Biochemist: What surface does our antibody Fv cover on this helix-turn-helix domain protein from Alphaproteobacteria?

Target: MLAKMGQAQSSETTELRQAAGAWMREAREARGISQRELAKLLQLDYYTFISQLENGRGRIPPNRYRDWAEALGMDHKIFAKQLLMYYDPVTYEILFADDVTAAGHQEG

Starting design: VH: QITLKESGPTLVKPTQTLTLTCTVSGFSLIAFAINWIRQPPGKALEWLGVILILGQIRYNAAFMSRLTITKDNSKNQVVLTMNNMDPVDTATYYCARNSLNLFAINFAYWGQGTLVTVSS VL: DIQMTQSPSSLSASVGDRVTITCKASQDISNNLAWYQQKPGKAPKLLIYDASSRATGVPDRFSGSGYGTDFTFTISSLQPEDIATYFCQQGRRYPITFGQGTKLEIK

In silico complex, binder last:
Amino acid sequence: MLAKMGQAQSSETTELRQAAGAWMREAREARGISQRELAKLLQLDYYTFISQLENGRGRIPPNRYRDWAEALGMDHKIFAKQLLMYYDPVTYEILFADDVTAAGHQEG
Amino acid sequence: QITLKESGPTLVKPTQTLTLTCTVSGFSLIAFAINWIRQPPGKALEWLGVILILGQIRYNAAFMSRLTITKDNSKNQVVLTMNNMDPVDTATYYCARNSLNLFAINFAYWGQGTLVTVSS
Amino acid sequence: DIQMTQSPSSLSASVGDRVTITCKASQDISNNLAWYQQKPGKAPKLLIYDASSRATGVPDRFSGSGYGTDFTFTISSLQPEDIATYFCQQGRRYPITFGQGTKLEIK
């Protein structure tokens, strides 16, 4: 039972990391900046970290959320809330179940 | 560049089932939700439902009993199925993509729309 | 469901006029309101989001304001190409709902 739940969470975790990456890429492209320009704004040694994130590998460190939100031109609370949905959907649902994007119980 | 395009029949008889396909390009269905919205001639827009990134669906309760939305991420397609069509369902049907901000939904990207006429 | 009520339903104005359209939500929607322009046979075009933010490429004569339940859309100096139907949309709660529209005509 736990192995099945862990495996299902791992599969959804992979899909959510890919979704976060695609979302980040579009947010960056909406600003009209390259991965190298974003890396410079974030004072990162390598733009390849951004490339990996956009391809669904890794995560944005929580202590850098404000810097990333500002570099992408996004409100800090919206940015953090959206990353919580991608990185910890269980906690997101507990905290924000009544929001427009929160998981509901409507059958599909 | 971001595009959406609706395709399917333009004429449907009463009681028949409507199937419309929204084909998207320039973005991924793993990252963005797709909404179905219709507009009867000369009337207000009506939101029908949305399929979210993980496949969860929200339907407008007024249409819920007749409405199914599915997607295939690899084909870049979202499919609307609406059963038991009636002449009052005559409308232009649109698909539209959610905003980047998932907590304040708006629609910057729409398909061109397809007029579906329901008549004998 | 959150009902969106626009006023007026139609409006006739001259080129250069200031045009104002209002939208009232039946419940508090914070700033989660968008304004659209729609010309005959075309899909809606997003003009204003988050009550007051202009979408990319939208001329600065278009503006919006409001918070909570009462919102205003303004065209500061009407141009001939602004003939269209305008409507609001709340994006705070499902189902997403739209105003009935305001048809704008040039005298």

Structural biologist: It covers a helical surface including target Q18, A22, W23, E26 and residues from I78 to Y92, and reaches the C-terminal tail. The structures and binding changes are all calculated, not measured. Numbering runs sequentially along each chain.

Biochemist: What does VH A31F/L52I do?

Structural biologist: Predicted binding is far weaker, so the start remains the running best. VH A31, in CDR-H1, rests against target A22, while VH L52 in CDR-H2 has no lasting contact. The mutant cannot be placed reliably. Phenylalanine may crowd the helix, but neither swap is isolated.

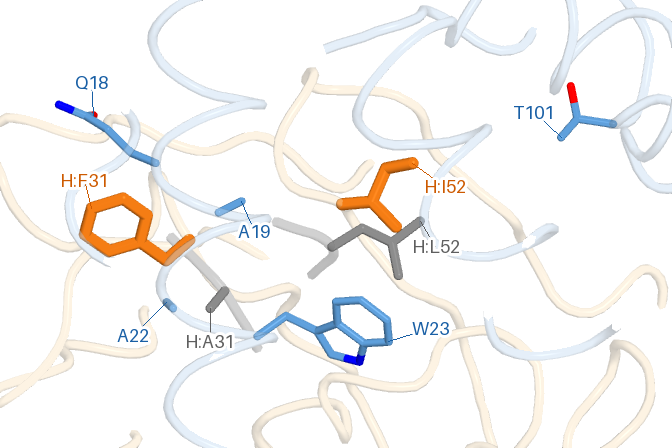
VH A31F/L52I near target A19, A22 and W23, with old side chains gray, new ones orange and target residues blue. In every panel, a dashed line is a polar contact in that particular model; the text counts only contacts that most of the models share.

Biochemist: And VH F27Y/F103Q?

Structural biologist: The calculation strongly disfavors it. VH F27 has no regular partner, but VH F103 in CDR-H3 lies against target K81 and Y92. Polar glutamine plausibly sacrifices that ring packing, though the new arrangement is uncertain.

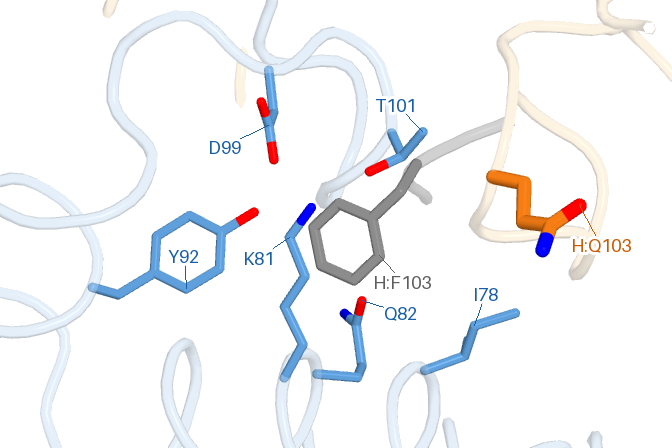
VH F103Q near target I78, K81, Q82 and Y92.

Biochemist: What about VH R97Y/N101V/F103Y?

Structural biologist: It comes out far behind in the prediction, with no dependable pose. In CDR-H3, VH R97 originally forms a salt bridge with target E26, and VH N101 touches target I78. Tyrosine cannot replace arginine's charge, but any of these swaps could contribute.

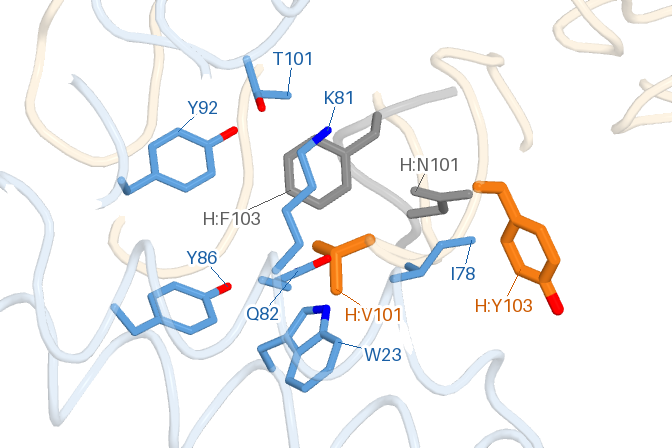
VH N101V/F103Y, overlaid on the earlier pose, near target I78, K81 and Y92.

Biochemist: How does VH F32Y/Q56F/N101D fare?

Structural biologist: Much worse in the prediction. Beforehand, VH F32 meets target E26, and VH Q56 has no steady partner. Aspartate might put a charge against the target's nonpolar I78, but no trustworthy structure emerges.

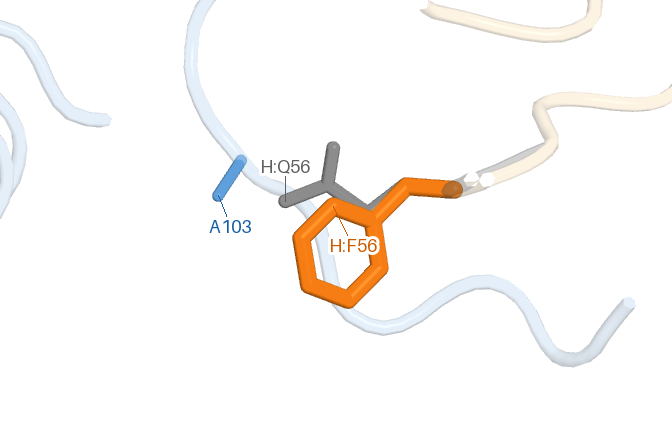
VH Q56F, overlaid on the earlier pose, near target A103.

Biochemist: And VH N101G/L102V?

Structural biologist: Predicted binding is much weaker. VH L102 originally leans on target Q82 and M85. Shortening both side chains could remove packing and loosen CDR-H3, although the mutant's placement is unresolved.

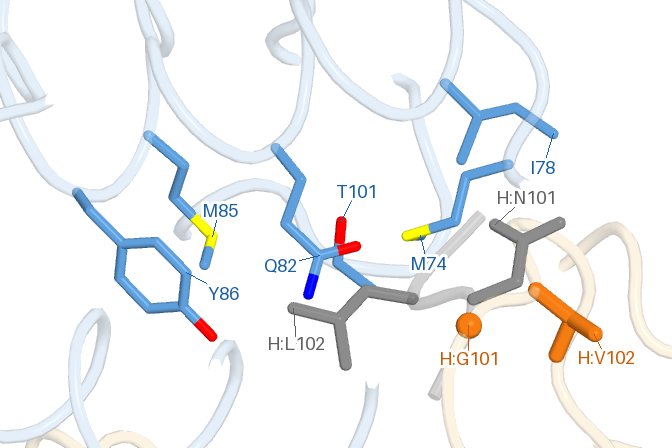
VH N101G/L102V, overlaid on the earlier pose, near target I78, Q82 and M85.

Biochemist: What happens with VH A31F/I57Y?

Structural biologist: It is heavily disfavored by the calculation and finds no convincing fit. VH I57 only grazes target Q106, so suspicion again falls on the ring replacing alanine beside target A22.

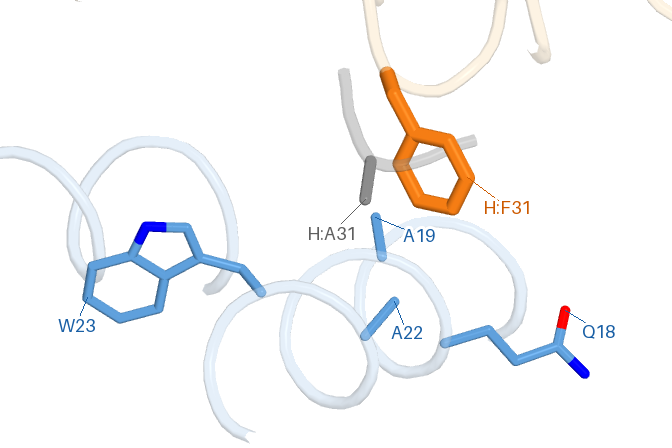
VH A31F near target Q18, A19, A22 and W23.

Biochemist: And VH G55R/I105L?

Structural biologist: It comes out far ahead in the prediction and becomes the running best. In CDR-H2, where glycine has no lasting contact, VH R55 forms a salt bridge with target E15. In CDR-H3, isoleucine only brushes target T101, whereas VH L105 nestles against target V100, T101 and A102. The pose shifts, bringing VH A33 and L52 onto the tail and taking VH L102 off target M85. Charge pairing and packing may both help.

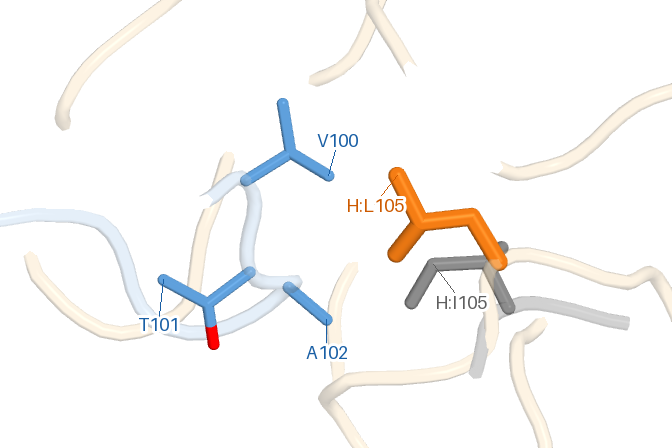
VH I105L near target V100, T101 and A102.

Biochemist: From there, what does VH L54K/L102I/A104S do?

Structural biologist: Predicted binding is weaker, so it is dropped. VH K54 trades leucine's packing against target L16 for a salt bridge with E12. VH I102 regains target M85 but loses a backbone hydrogen bond to T101, and VH 104 stays unengaged. VH A33 and L52 leave target A102, so losses along the tail may outweigh the new charge pair.

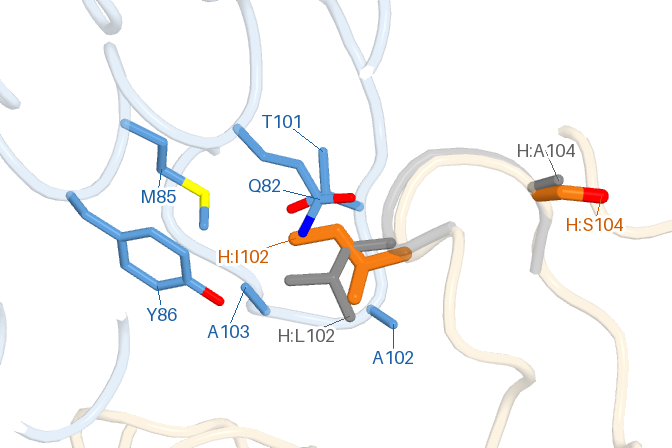
VH L102I/A104S near target Q82, M85, T101 and A102.

Biochemist: And VH I53V/L54K/R58K?

Structural biologist: The prediction is about level, and the running best stands. VH K54 keeps leucine's contacts with target L16 and A103. VH V53 still touches target A103 but loses backbone hydrogen bonds to the tail, and VH K58 gives up a faint contact with target H105. VH I30 gains target A19, perhaps compensating.

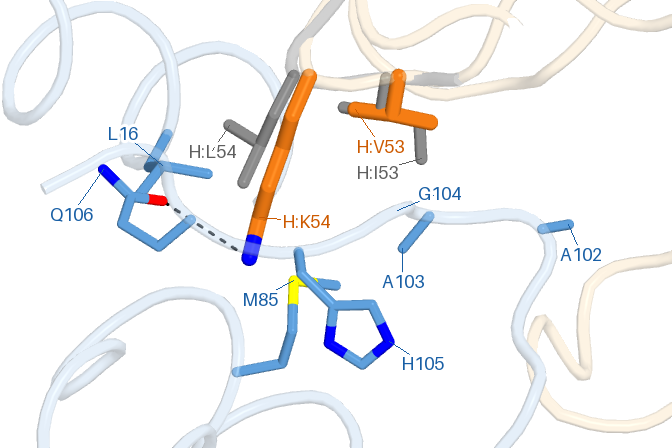
VH I53V/L54K near target L16, A102 and A103.

Biochemist: What about VH F27K/F32H, in CDR-H1?

Structural biologist: It falls far behind in the prediction. VH K27 goes from phenylalanine's light touch on target E26 to packing there and pairing with E29. VH H32 hydrogen-bonds to target E26, replacing ring packing against W23 and E26. The pose shifts, and VH A33, L52 and I53 lose tail packing, which the new polar contacts apparently cannot repay.

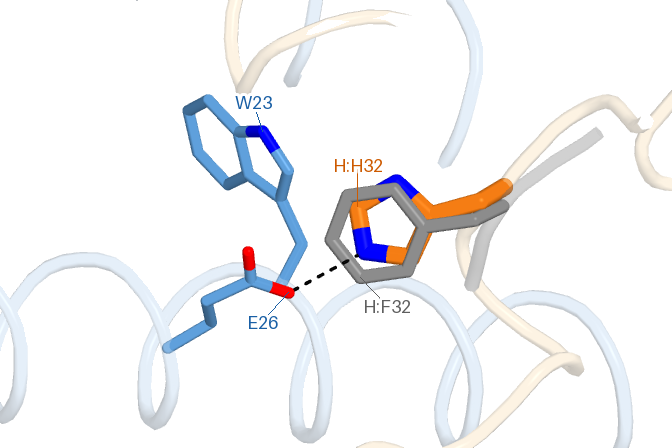
VH F32H near target W23 and E26.

Biochemist: And VH A31W with VL R92L?

Structural biologist: The calculation strongly disfavors it, yielding no reliable pose. VH A31 sits among target A19, A22 and W23, probably too tight a space for tryptophan. VL R92, in CDR-L3, only skims target V100.

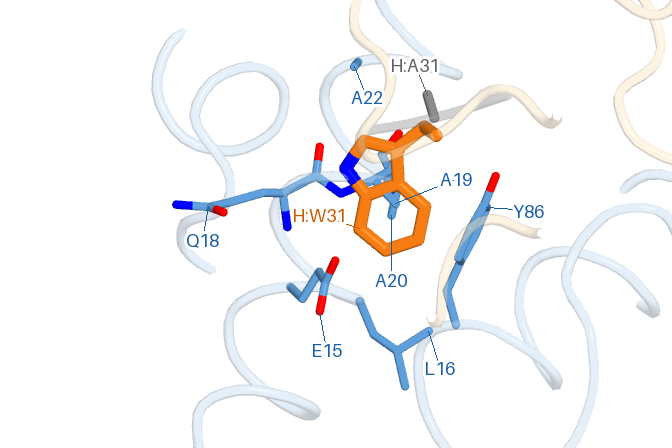
VH A31W, overlaid on the earlier pose, near target Q18, A19 and A22.

Biochemist: How does VH A31V/F103Y with VL Y94L fare?

Structural biologist: Predicted binding is far weaker, and the geometry is uncertain. In the running best, VH F103 contacts target K81, Q82, Y92 and T101, while VL Y94 touches target V100 and hydrogen-bonds to the T101 backbone. Leucine's side chain cannot make that bond, and valine's branch or tyrosine's added hydroxyl may fit poorly.

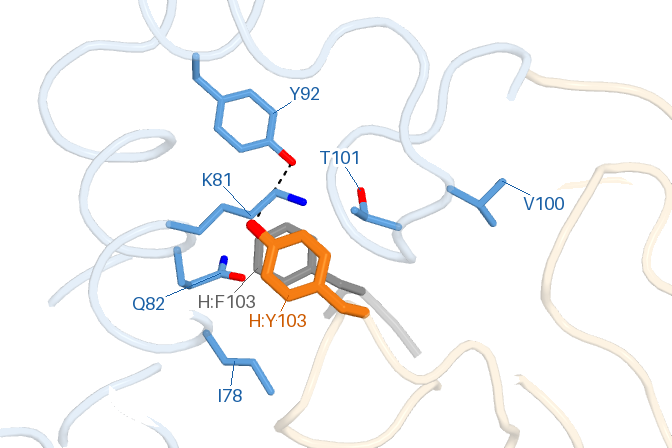
VH F103Y near target K81, Q82, Y92 and T101.

Biochemist: And VL G91W/R93H?

Structural biologist: Predicted binding is essentially unchanged, so neither swap is kept. Both original CDR-L3 residues graze target V100. VL H93 now packs there and VL W91 brushes target T101, but VH I53 and F103 lose tail packing, possibly cancelling any gain.

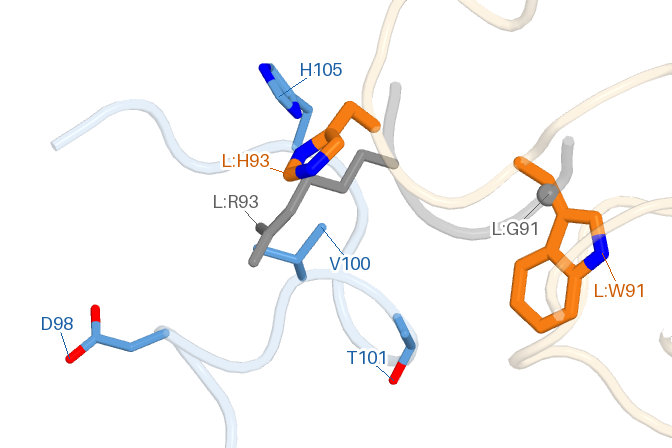
VL G91W/R93H near target V100 and T101.

Biochemist: What does VH I53V/L54K/Q56F do?

Structural biologist: Predicted binding is stronger, making it the running best. The pose shifts: VH V53 and K54 exchange backbone bonds with the tail for contacts with target E15. VH F56 replaces glutamine's hydrogen bonds to target H105 and E107 with packing against M85 and Y92, natural partners for an aromatic ring. VH S28 gains target E26, while VH A31 leaves target A19 and W23. Since VH I53V/L54K/R58K is level, Q56F seems the likely contributor, though it is not isolated.

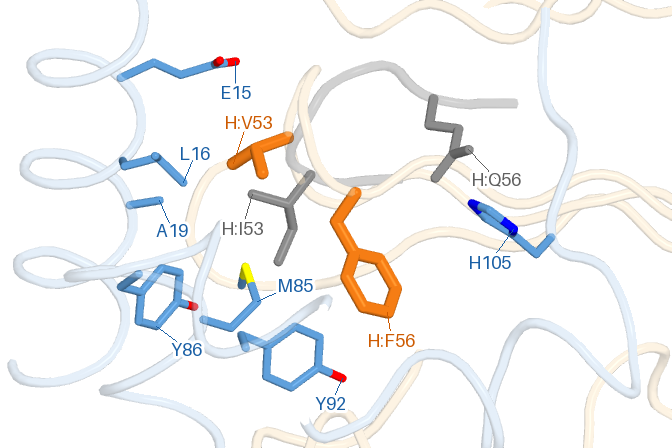
VH I53V/Q56F near target E15, M85 and Y92.

Biochemist: And VH R58W/L100G/N101G?

Structural biologist: It comes out far behind in the prediction. VH W58 retains arginine's contact with target V100. But VH L100 packs against target W23, E26 and A27, with backbone hydrogen bonds to W23 and Q82, and glycine keeps none of this. VH G101 loses target I78, and the pose shifts. A stripped, more flexible CDR-H3 is the probable cause.

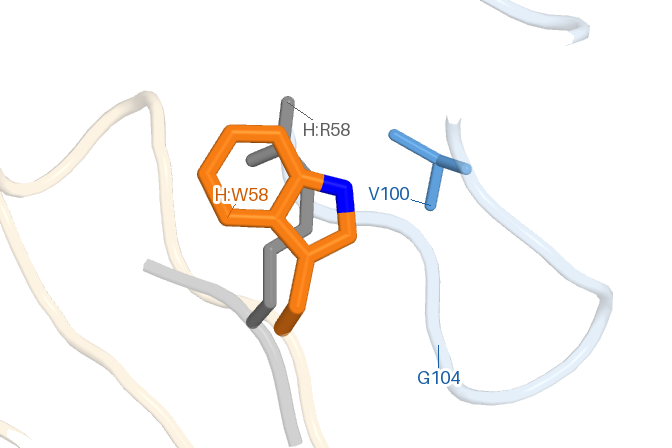
VH R58W near target V100 and G104.

Biochemist: Which design leads overall?

Structural biologist: The one carrying VH I53V/L54K/G55R/Q56F/I105L, with VL unchanged. Its predicted binding is far stronger than the start's, and its interface is confidently modelled.

Final design: VH: QITLKESGPTLVKPTQTLTLTCTVSGFSLIAFAINWIRQPPGKALEWLGVILVKRFIRYNAAFMSRLTITKDNSKNQVVLTMNNMDPVDTATYYCARNSLNLFALNFAYWGQGTLVTVSS VL: DIQMTQSPSSLSASVGDRVTITCKASQDISNNLAWYQQKPGKAPKLLIYDASSRATGVPDRFSGSGYGTDFTFTISSLQPEDIATYFCQQGRRYPITFGQGTKLEIK

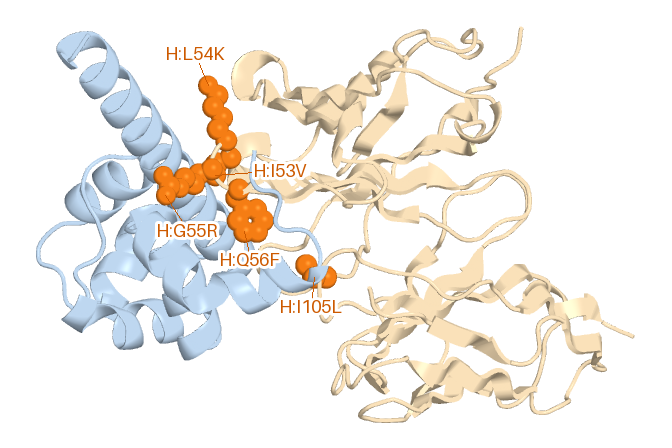
The whole final complex, with the target pale blue, the binder pale orange and side chains differing from the start as orange spheres.

Biochemist: So what does this target want from a binder?

Structural biologist: The predictions favor nonpolar packing on its helices, with positive charge near its glutamates. In the final model, VH R55 pairs with target E12 and E93, aromatic VH F56 and F103 both meet target Y92, and VH F32 and L100 cover target E26. VH N101 and L102 hold target I78 and Q82, and aromatic VL Y94 rests on target V100.

They favor keeping VH 31 small, and disfavor mutants with glycine at VH 100 or 101, or more polar replacements for VH F32 or F103. An added salt bridge does not guarantee a predicted gain. Because the swaps come in groups, these preferences for single positions remain inferences.